Side-chain swaps in an antibody Fv modelled against a LysM domain-containing protein

The surface covered by the binder, an antibody Fv, spanned strands of a LysM domain-containing protein, their adjoining loops and part of a helix. It combined a hydrophobic patch with accessible backbone groups, several threonines and scattered charges. All structures and binding outcomes described here were computed, and none was measured.

Target sequence: MAKYSNTSPYFNTSENNISLDFLVPRTITAEPDDVTYTITRTYAYRPDLLAFDLYGTPRLWWVFAQRNPDVIEDPIYDFAPGRTIQLPKLSNLKNDLGI

Starting design: VH: QVQLVQSGAEVKKPGASVKVSCKGSGYTFTKYNMHWVRQAPGQRLEWIGEIIPNFDVPKYNQKFKGRVTLTVDISASTAYMELSSLRSEDTAVYYCARVLDEYNSLIWGQGTLVTVSS VL: DVVMTQSPLSLPVTPGEPASISCRSSQSLVAKDGKNFLNWYLQKPGQSPQLLIYGASNRASGVPDRFSGSGSGTDFTLKISRVEAEDVGVYYCMQGWDPPLTFGQGTKVEIK

Here is the predicted structure of the unmutated complex.
């Protein structure tokens, strides 16, 4: 049984003795104060760098894909320059993630 | 409608600092990035940096590293650009500009003339 | 940095005649989805820049249809089908692709 950090995208995944095959991704709620941002070459393929700059930690790298499922399917490969995404505010993330 | 209203013209001596304000109205101030651009007489428009207001996260043109500070006051819907160690070459019109669309096109404030003279 | 190069730098025109301004970037400005991060501004005398064209070819709100933009990748063109007296000023292309954001030298359009 793997324990996931409360900042992991899989924190809500049930811990059971059978399997970890069914990962449960956390929901990131769309909010009116989300920032509209077009990914530049500075952050190309580096959601960890953007998470560090925005939130003070690279551990939240996954939130951009979860908030923007229509744009970012693969959290790294689709984090490409020219993609326009919504950036969740840290306080709203804390509410969604219980942190 | 979106408006960006900047503080008035400034005259400074070499070595001083200047802080230009840019008040945004007609939109949710925290929703879009704020850029700063300057135009010296006879020179190209020159990007100074940007700040994401909701995160208070600045990025700077390397040319200005160590001399410029971008900040925001969200409660006042106001962005600030502070430039230190002024030289005569810093004489320019300074603009704030808000990102308008997904192409990173800009809508501009009226500009603030900063004159650096001895 | 992406270098933006405009041509011509000075463009005296007769009213009612067409005008054309070229902009070239040192790097491609087209994203995978086909969007071009090239924008055009007009700075009228004594004013701040005003957006004319975004995404290479889309007219901004309130811009007359005599203005059109074209091009993709590294080569872009702004055309004015019939120049009017109110069109005088300096035209700039800008790339919104790769920070630092960079501008062309400007093309001064004036009535001769």
């Amino acid at each position: 049984m793997a324990k996931y950090s409360n900042t992991s995208p899989y924190f809500n995944t049930s811990e059971n003795n059978i399997s970890l095959d069914f990962l449960v991704p956390r929901t990131i709620t769309a909010e009116p104060d989300d920032v509209t941002y077009t990914i530049t070459r500075t952050y190309a393929y580096r959601p960890d760098l953007l998470a560090f700059d925005l939130y003070g930690t690279p551990r939240l790298w996954w939130v951009f894909a979860q908030r923007n499922p229509d744009v970012i399917e693969d959290p790294i490969y689709d984090f490409a320059p020219g993609r326009t995404i919504q950036l969740p505010k840290l306080s709203n993330l804390k509410n969604d993630l219980g942190i | 409608q979106v408006q960006l209203v900047q503080s008035g013209a400034e005259v400074k001596k070499p070595g001083a600092s200047v802080k230009v304000s840019c008040k945004g109205s007609g939109y949710t101030f925290t929703k879009y990035n704020m850029h700063w651009v300057r135009q010296a007489p006879g020179q190209r428009l020159e990007w100074i940096g940007e700040i994401i207001p909701n995160f208070d996260v600045p990025k700077y043109n390397q040319k200005f590293k160590g001399r410029v500070t971008l900040t925001v006051d969200i409660s006042a819907s106001t962005a600030y650009m502070e430039l230190s160690s002024l030289r005569s070459e810093d004489t320019a019109v300074y603009y704030c500009a808000r990102v308008l669309d997904e192409y990173n096109s800009l809508i501009w404030g009226q500009g603030t003339l900063v004159t650096v003279s001895s | 940095d992406v270098v933006m190069t405009q041509s011509p730098l000075s463009l005296p025109v007769t009213p009612g005649e067409p005008a054309s301004i070229s902009c070239r970037s040192s790097q491609s400005l087209v994203a995978k989805d086909g969007k071009n991060f090239l924008n055009w501004y007009l700075q009228k005398p004594g004013q701040s820049p005003q957006l004319l064209i975004y995404g290479a070819s889309n007219r901004a709100s309130g811009v007359p249809d005599r203005f059109s933009g074209s091009g993709s990748g590294t080569d872009f063109t702004l055309k004015i089908s019939r120049v009017e007296a109110e069109d005088v000023g300096v035209y700039y292309c800008m790339q919104g692709w790769d920070p630092p954001l960079t501008f062309g030298q400007g093309t001064k359009v004036e009535i001769k």

Binder residues carry the prefix H: for the heavy chain or L: for the light chain, and target residues have no prefix. Numbering is sequential along each chain and follows no antibody scheme.

In the starting model, CDR-H1 lay against Asp34, Thr36 and Gln86, while CDR-H2 covered the hydrophobic patch around Val35, Leu54 and Leu87. CDR-H3 met Thr38, and the light chain reached loop residues including Thr40, Arg41 and Pro81. A script made each candidate from the parent, meaning the best design up to that point.

1. H:N54A was strongly favored by the calculation. In CDR-H2, H:Asn54 had hydrogen-bonded to the Asp33 backbone and rested against Val35 and Lys89. Alanine only grazed Val35, and neighboring H:Phe55 lost its contact with Pro88. These losses did not explain the gain, although a small side chain may have relieved crowding or avoided the cost of partly burying an amide. The candidate became the parent.

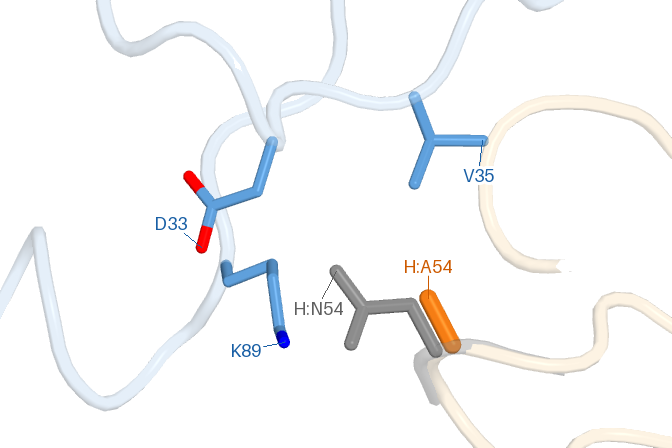
H:N54A beside Asp33, Val35 and Lys89, with the old side chain in gray, the new one in orange and target residues in blue. Throughout, dashed lines are the polar contacts of just the one model drawn; the text goes by what most predictions agree on, which may be fewer bonds.

2. With L:P99I, computed binding went down, and the swap was dropped. The CDR-L3 proline had sat against Thr40, whereas isoleucine left that residue and only brushed Thr42. The compact ring probably fitted this polar loop better than a branched hydrocarbon did.

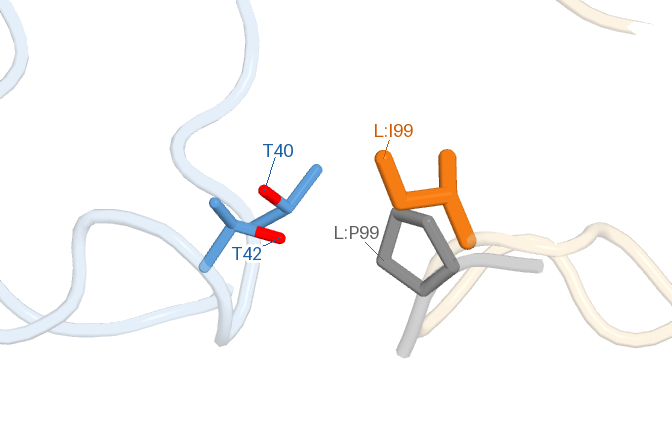
L:P99I with target residues Thr40 and Thr42.

3. H:E102Q + L:K35L was expected to reduce affinity, and the parent was retained. The backbone of H:Glu102 in CDR-H3 had formed a hydrogen bond with Thr38, which gave way to marginal glutamine contacts with Thr38, Gly82 and Thr84. Neither lysine nor leucine at L:35 in CDR-L1 engaged the target consistently. The lost bond was a plausible cause, but the swaps were not tested separately.

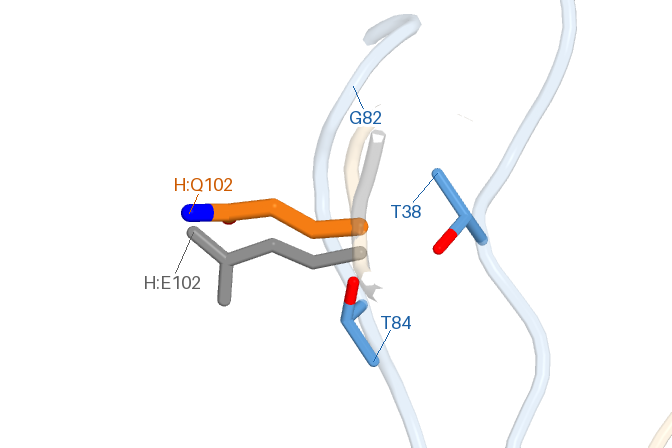
H:E102Q with target residues Thr38, Gly82 and Thr84.

4. H:I52T lowered computed binding sharply and was not kept. H:Ile52 in CDR-H2 had lain against Tyr37, but threonine made only a glancing contact with Val35. A new contact between H:Ala54 and Lys89 did not compensate. The shorter, more polar side chain apparently could not replace the hydrophobic surface that isoleucine offered the tyrosine.

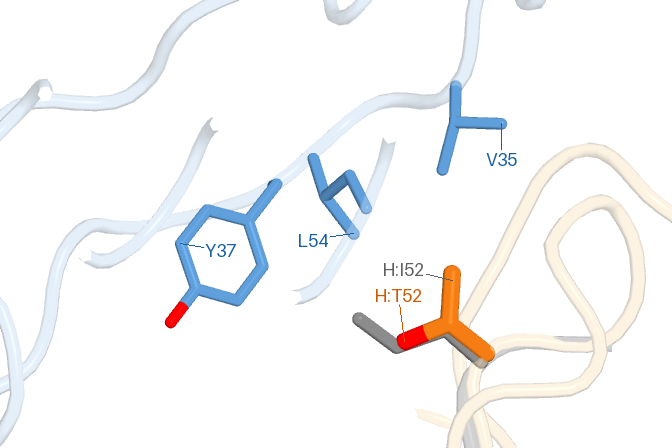
H:I52T near Val35, Tyr37 and Leu54 of the target.

5. The calculation strongly disfavored H:K31D + L:A31S, leaving the parent in place. H:Lys31 in CDR-H1 had hydrogen-bonded to Gln86 and the Asp34 backbone, while its own backbone paired with that of Thr36. L:Ala31 in CDR-L1 had only skimmed Pro81 and Gly82. The candidate could not be placed reliably on the target, so its contacts were unknown. The lysine had more to lose, but this pair alone could not establish the cause.

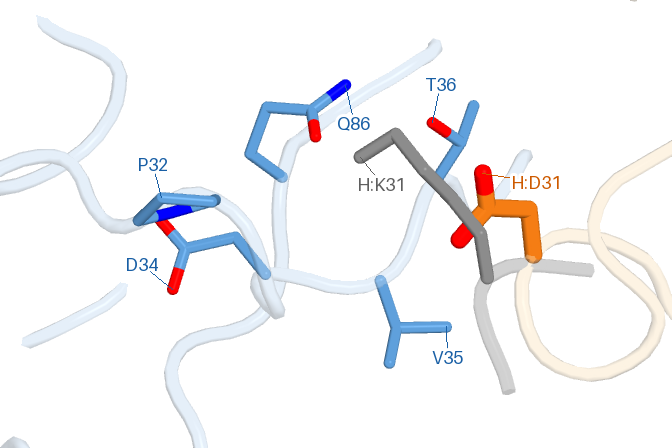
H:K31D with target residues Asp34, Thr36 and Gln86.

6. For H:K31Y + H:F55H, computed binding fell steeply, and both swaps were discarded. Besides the hydrogen-bonding lysine, this candidate replaced H:Phe55 of CDR-H2, which had nestled among Val35, Leu54, Tyr55, Leu87 and Lys89. Histidine is smaller and more polar, and may have suited that largely hydrophobic patch poorly. No dependable binding geometry emerged, and the loss could not be assigned to either swap.

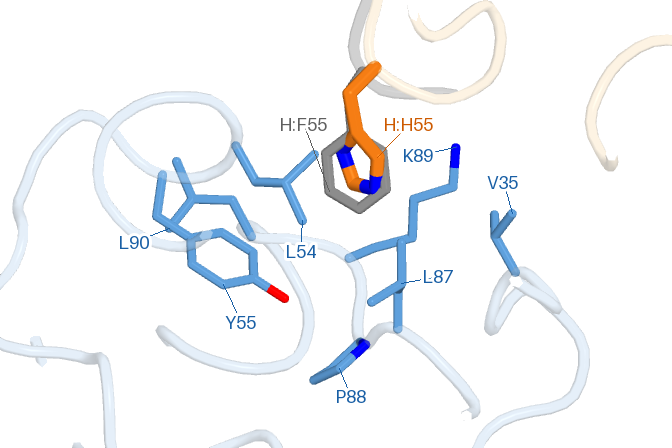
H:F55H among target residues Val35, Leu54, Tyr55, Leu87 and Lys89.

7. H:K31D alone was expected to reduce affinity greatly and was not carried forward. The binder's placement was again uncertain, showing that this swap sufficed for a loss like that of candidate 5. Lysine can donate hydrogen bonds to backbone carbonyls and to glutamine. The short aspartate side chain cannot, and its negative charge may also have been repelled by Asp34.

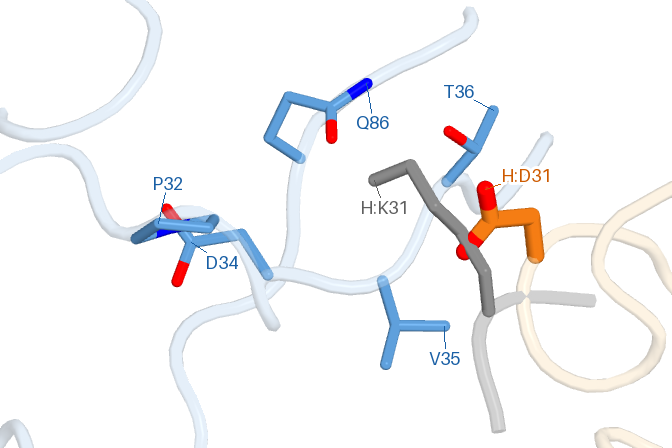
H:K31D alongside Pro32, Asp34, Val35, Thr36 and Gln86 of the target.

8. H:V57L + L:P99S was disfavored by the calculation, so the parent stood. H:Val57 in CDR-H2 had contacted the helix residues Asp53 and Leu54, but leucine kept only Asp53. Serine at L:99 gave up the proline's contact with Thr40 and found no lasting replacement. L:Asp98 gained a salt bridge with Arg41, which was apparently outweighed by poorer packing at one or both swapped sites.

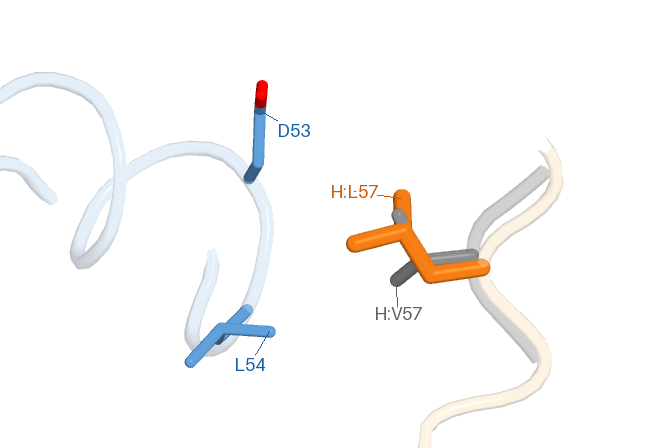
H:V57L with target residues Asp53 and Leu54.

9. H:F55Y + L:D98K brought a large drop in computed binding and was set aside. The modelled complex was too uncertain to show new contacts. Tyrosine may have forced a hydroxyl into the hydrophobic patch, while lysine reversed the charge of a CDR-L3 residue that had lain against the positive Arg41. Either change, or both, could have caused the drop.

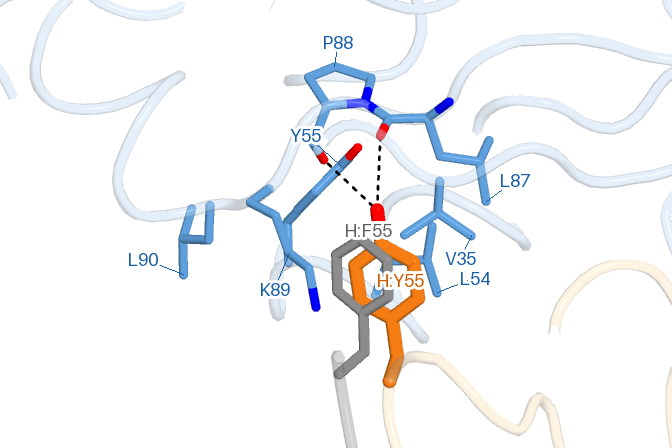
H:F55Y with Val35, Leu54, Tyr55, Leu87 and Lys89 of the target.

10. H:D101N + L:L101Y was expected to enhance affinity, and both swaps joined H:N54A in the parent. In CDR-H3, asparagine lost the faint contact that H:Asp101 had made with Thr38. In CDR-L3, tyrosine just reached Thr40, whereas leucine had made no persistent contact. The clearer changes lay elsewhere, as L:Lys32 gained a hydrogen bond to the Tyr77 backbone and L:Asp98 a salt bridge with Arg41. The benefit may therefore have come from small loop adjustments, with the share of each swap unresolved.

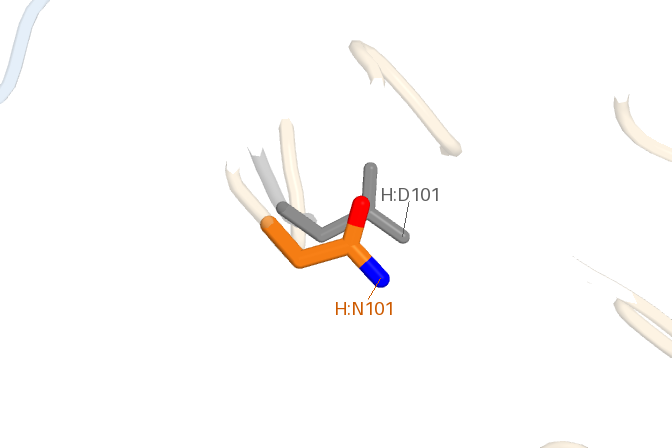
H:D101N, with no target residue near enough to be drawn.

11. H:L106F left computed binding essentially unchanged and was not adopted. Neither side chain at this CDR-H3 position stayed in contact with the target, which probably explained the tolerance. The backbone hydrogen bond between H:Glu102 and Thr38, which came and went among the models, reappeared without evident benefit.

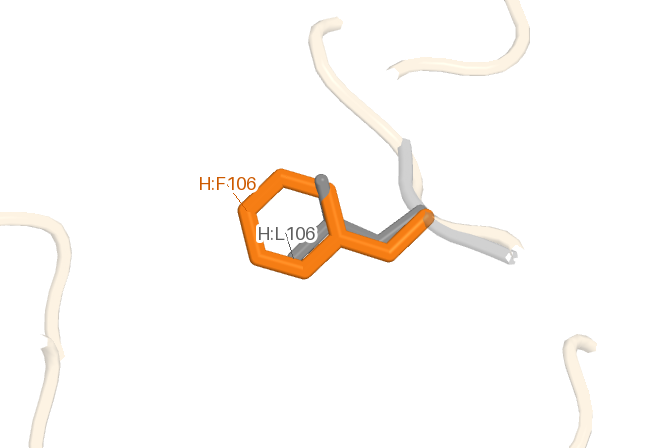
H:L106F, with no target residue within drawing range.

12. The calculation was indifferent to L:P99E, and proline was retained. Glutamate exchanged the packing against Thr40 for a hydrogen bond to Thr42. Read alongside the isoleucine and serine variants, this suggested that the proline contact could be given up when another definite interaction replaced it.

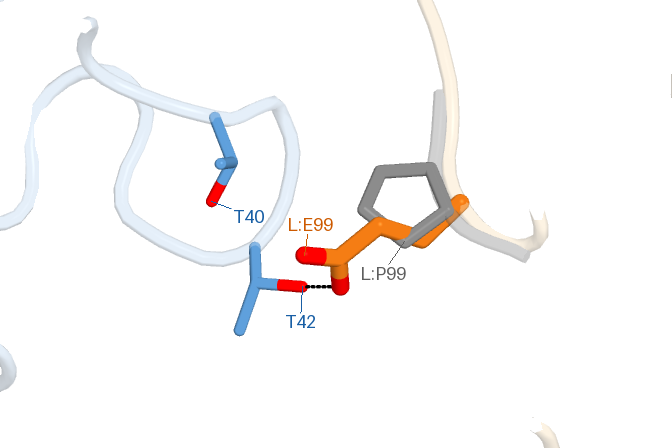
L:P99E beside Thr40 and Thr42 of the target.

13. With H:V57F + L:K32R, computed binding went up, and the candidate became the parent. H:Val57 had by then contacted only Leu54, whereas phenylalanine spanned Tyr43, Asp53 and Leu54. In CDR-L1, arginine kept the lysine's hydrogen bond to the Tyr77 backbone and added packing against Tyr77, a hydrogen bond to Tyr45 and a salt bridge with Asp78. Like the lysine, it lay near the positive Arg83, and H:Lys59 lost its salt bridge with Asp53. Both the broad aromatic ring and the guanidinium group, which can engage several partners at once, plausibly helped, but neither was isolated.

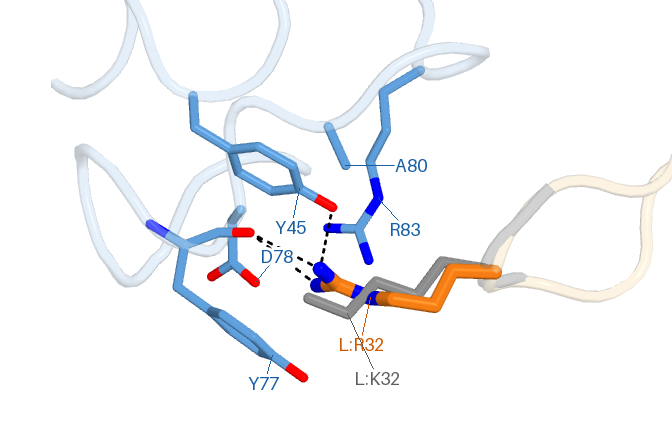
L:K32R with target residues Tyr45, Tyr77, Asp78 and Arg83.

14. H:E102D was predicted to leave affinity about the same, so the parent kept glutamate. Both acids rested against Thr84, suggesting that this contact did not require the longer side chain. L:Lys35 gained a hydrogen bond to the Gly82 backbone with no clear net effect.

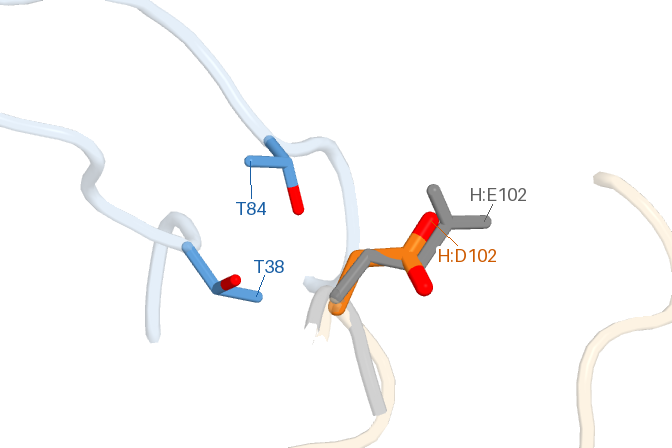
H:E102D near target residues Thr38 and Thr84.

15. H:F57E + L:Y101A was heavily disfavored by the calculation and was rejected. Glutamate lost the ring's contacts with Tyr43 and Leu54 and placed a negative charge against Asp53. Alanine removed the light contact between L:Tyr101 and Thr40. H:Lys59 regained its salt bridge with Asp53 but no longer packed against Tyr43, and the H:Glu102 backbone bond to Thr38 returned. Repulsion and lost packing at H:57 seemed the likeliest cause, although the alanine could also have contributed.

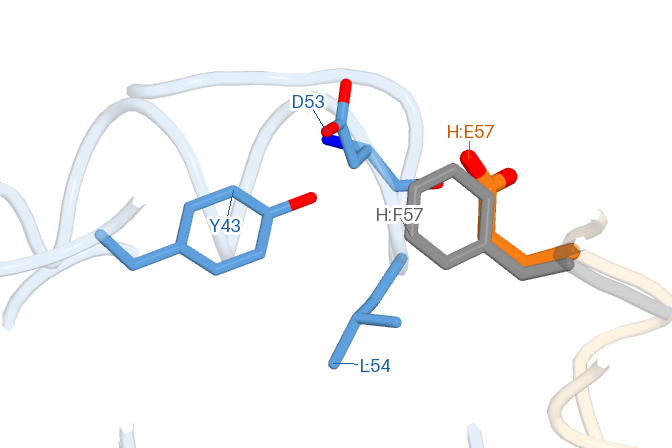
H:F57E with target residues Tyr43, Asp53 and Leu54.

The best design overall was candidate 13, which carried H:N54A + H:V57F + H:D101N + L:K32R + L:L101Y. Its computed binding was far above that of the starting design, and its interface was predicted with confidence.

Final design: VH: QVQLVQSGAEVKKPGASVKVSCKGSGYTFTKYNMHWVRQAPGQRLEWIGEIIPAFDFPKYNQKFKGRVTLTVDISASTAYMELSSLRSEDTAVYYCARVLNEYNSLIWGQGTLVTVSS VL: DVVMTQSPLSLPVTPGEPASISCRSSQSLVARDGKNFLNWYLQKPGQSPQLLIYGASNRASGVPDRFSGSGSGTDFTLKISRVEAEDVGVYYCMQGWDPPYTFGQGTKVEIK

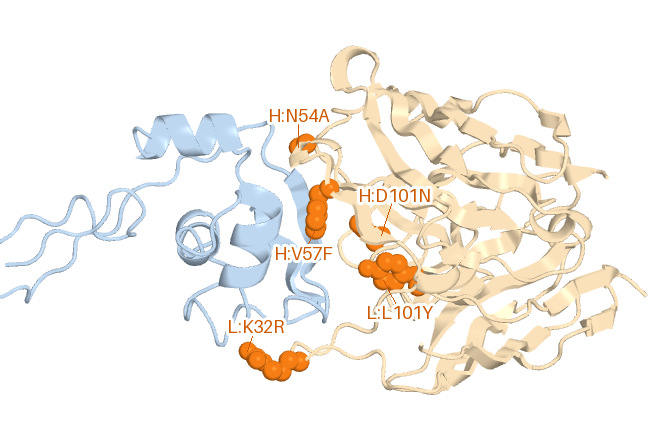
The whole final complex, with the target in pale blue, the binder in pale orange and side chains that differ from the start as orange spheres.

Against this target, the predictions favored a hydrophobic CDR-H2, with H:Ile52 on Tyr37, H:Phe55 in the patch around Val35 and Leu87, H:Phe57 across Tyr43 and Leu54, and a small alanine at H:54. Around it they favored matched polar groups: H:Lys31 bonding to Gln86 and the Asp34 backbone, L:Arg32 engaging Tyr45, Tyr77 and Asp78, and L:Asp98 facing Arg41. Proline or glutamate served at L:99, and H:Asn101 with L:Tyr101 was favored as a pair. H:Tyr32, H:Lys59, L:Gln27, L:Phe37 and L:Trp97 also contacted the target but were never varied. The clearest things to avoid were aspartate at H:31, threonine at H:52 and isoleucine at L:99. Evidence at H:55, H:57, L:32 and L:98 came only from paired swaps, so the predictions argued more tentatively against a more polar ring at H:55, an acid beside Asp53 and a positive charge facing Arg41.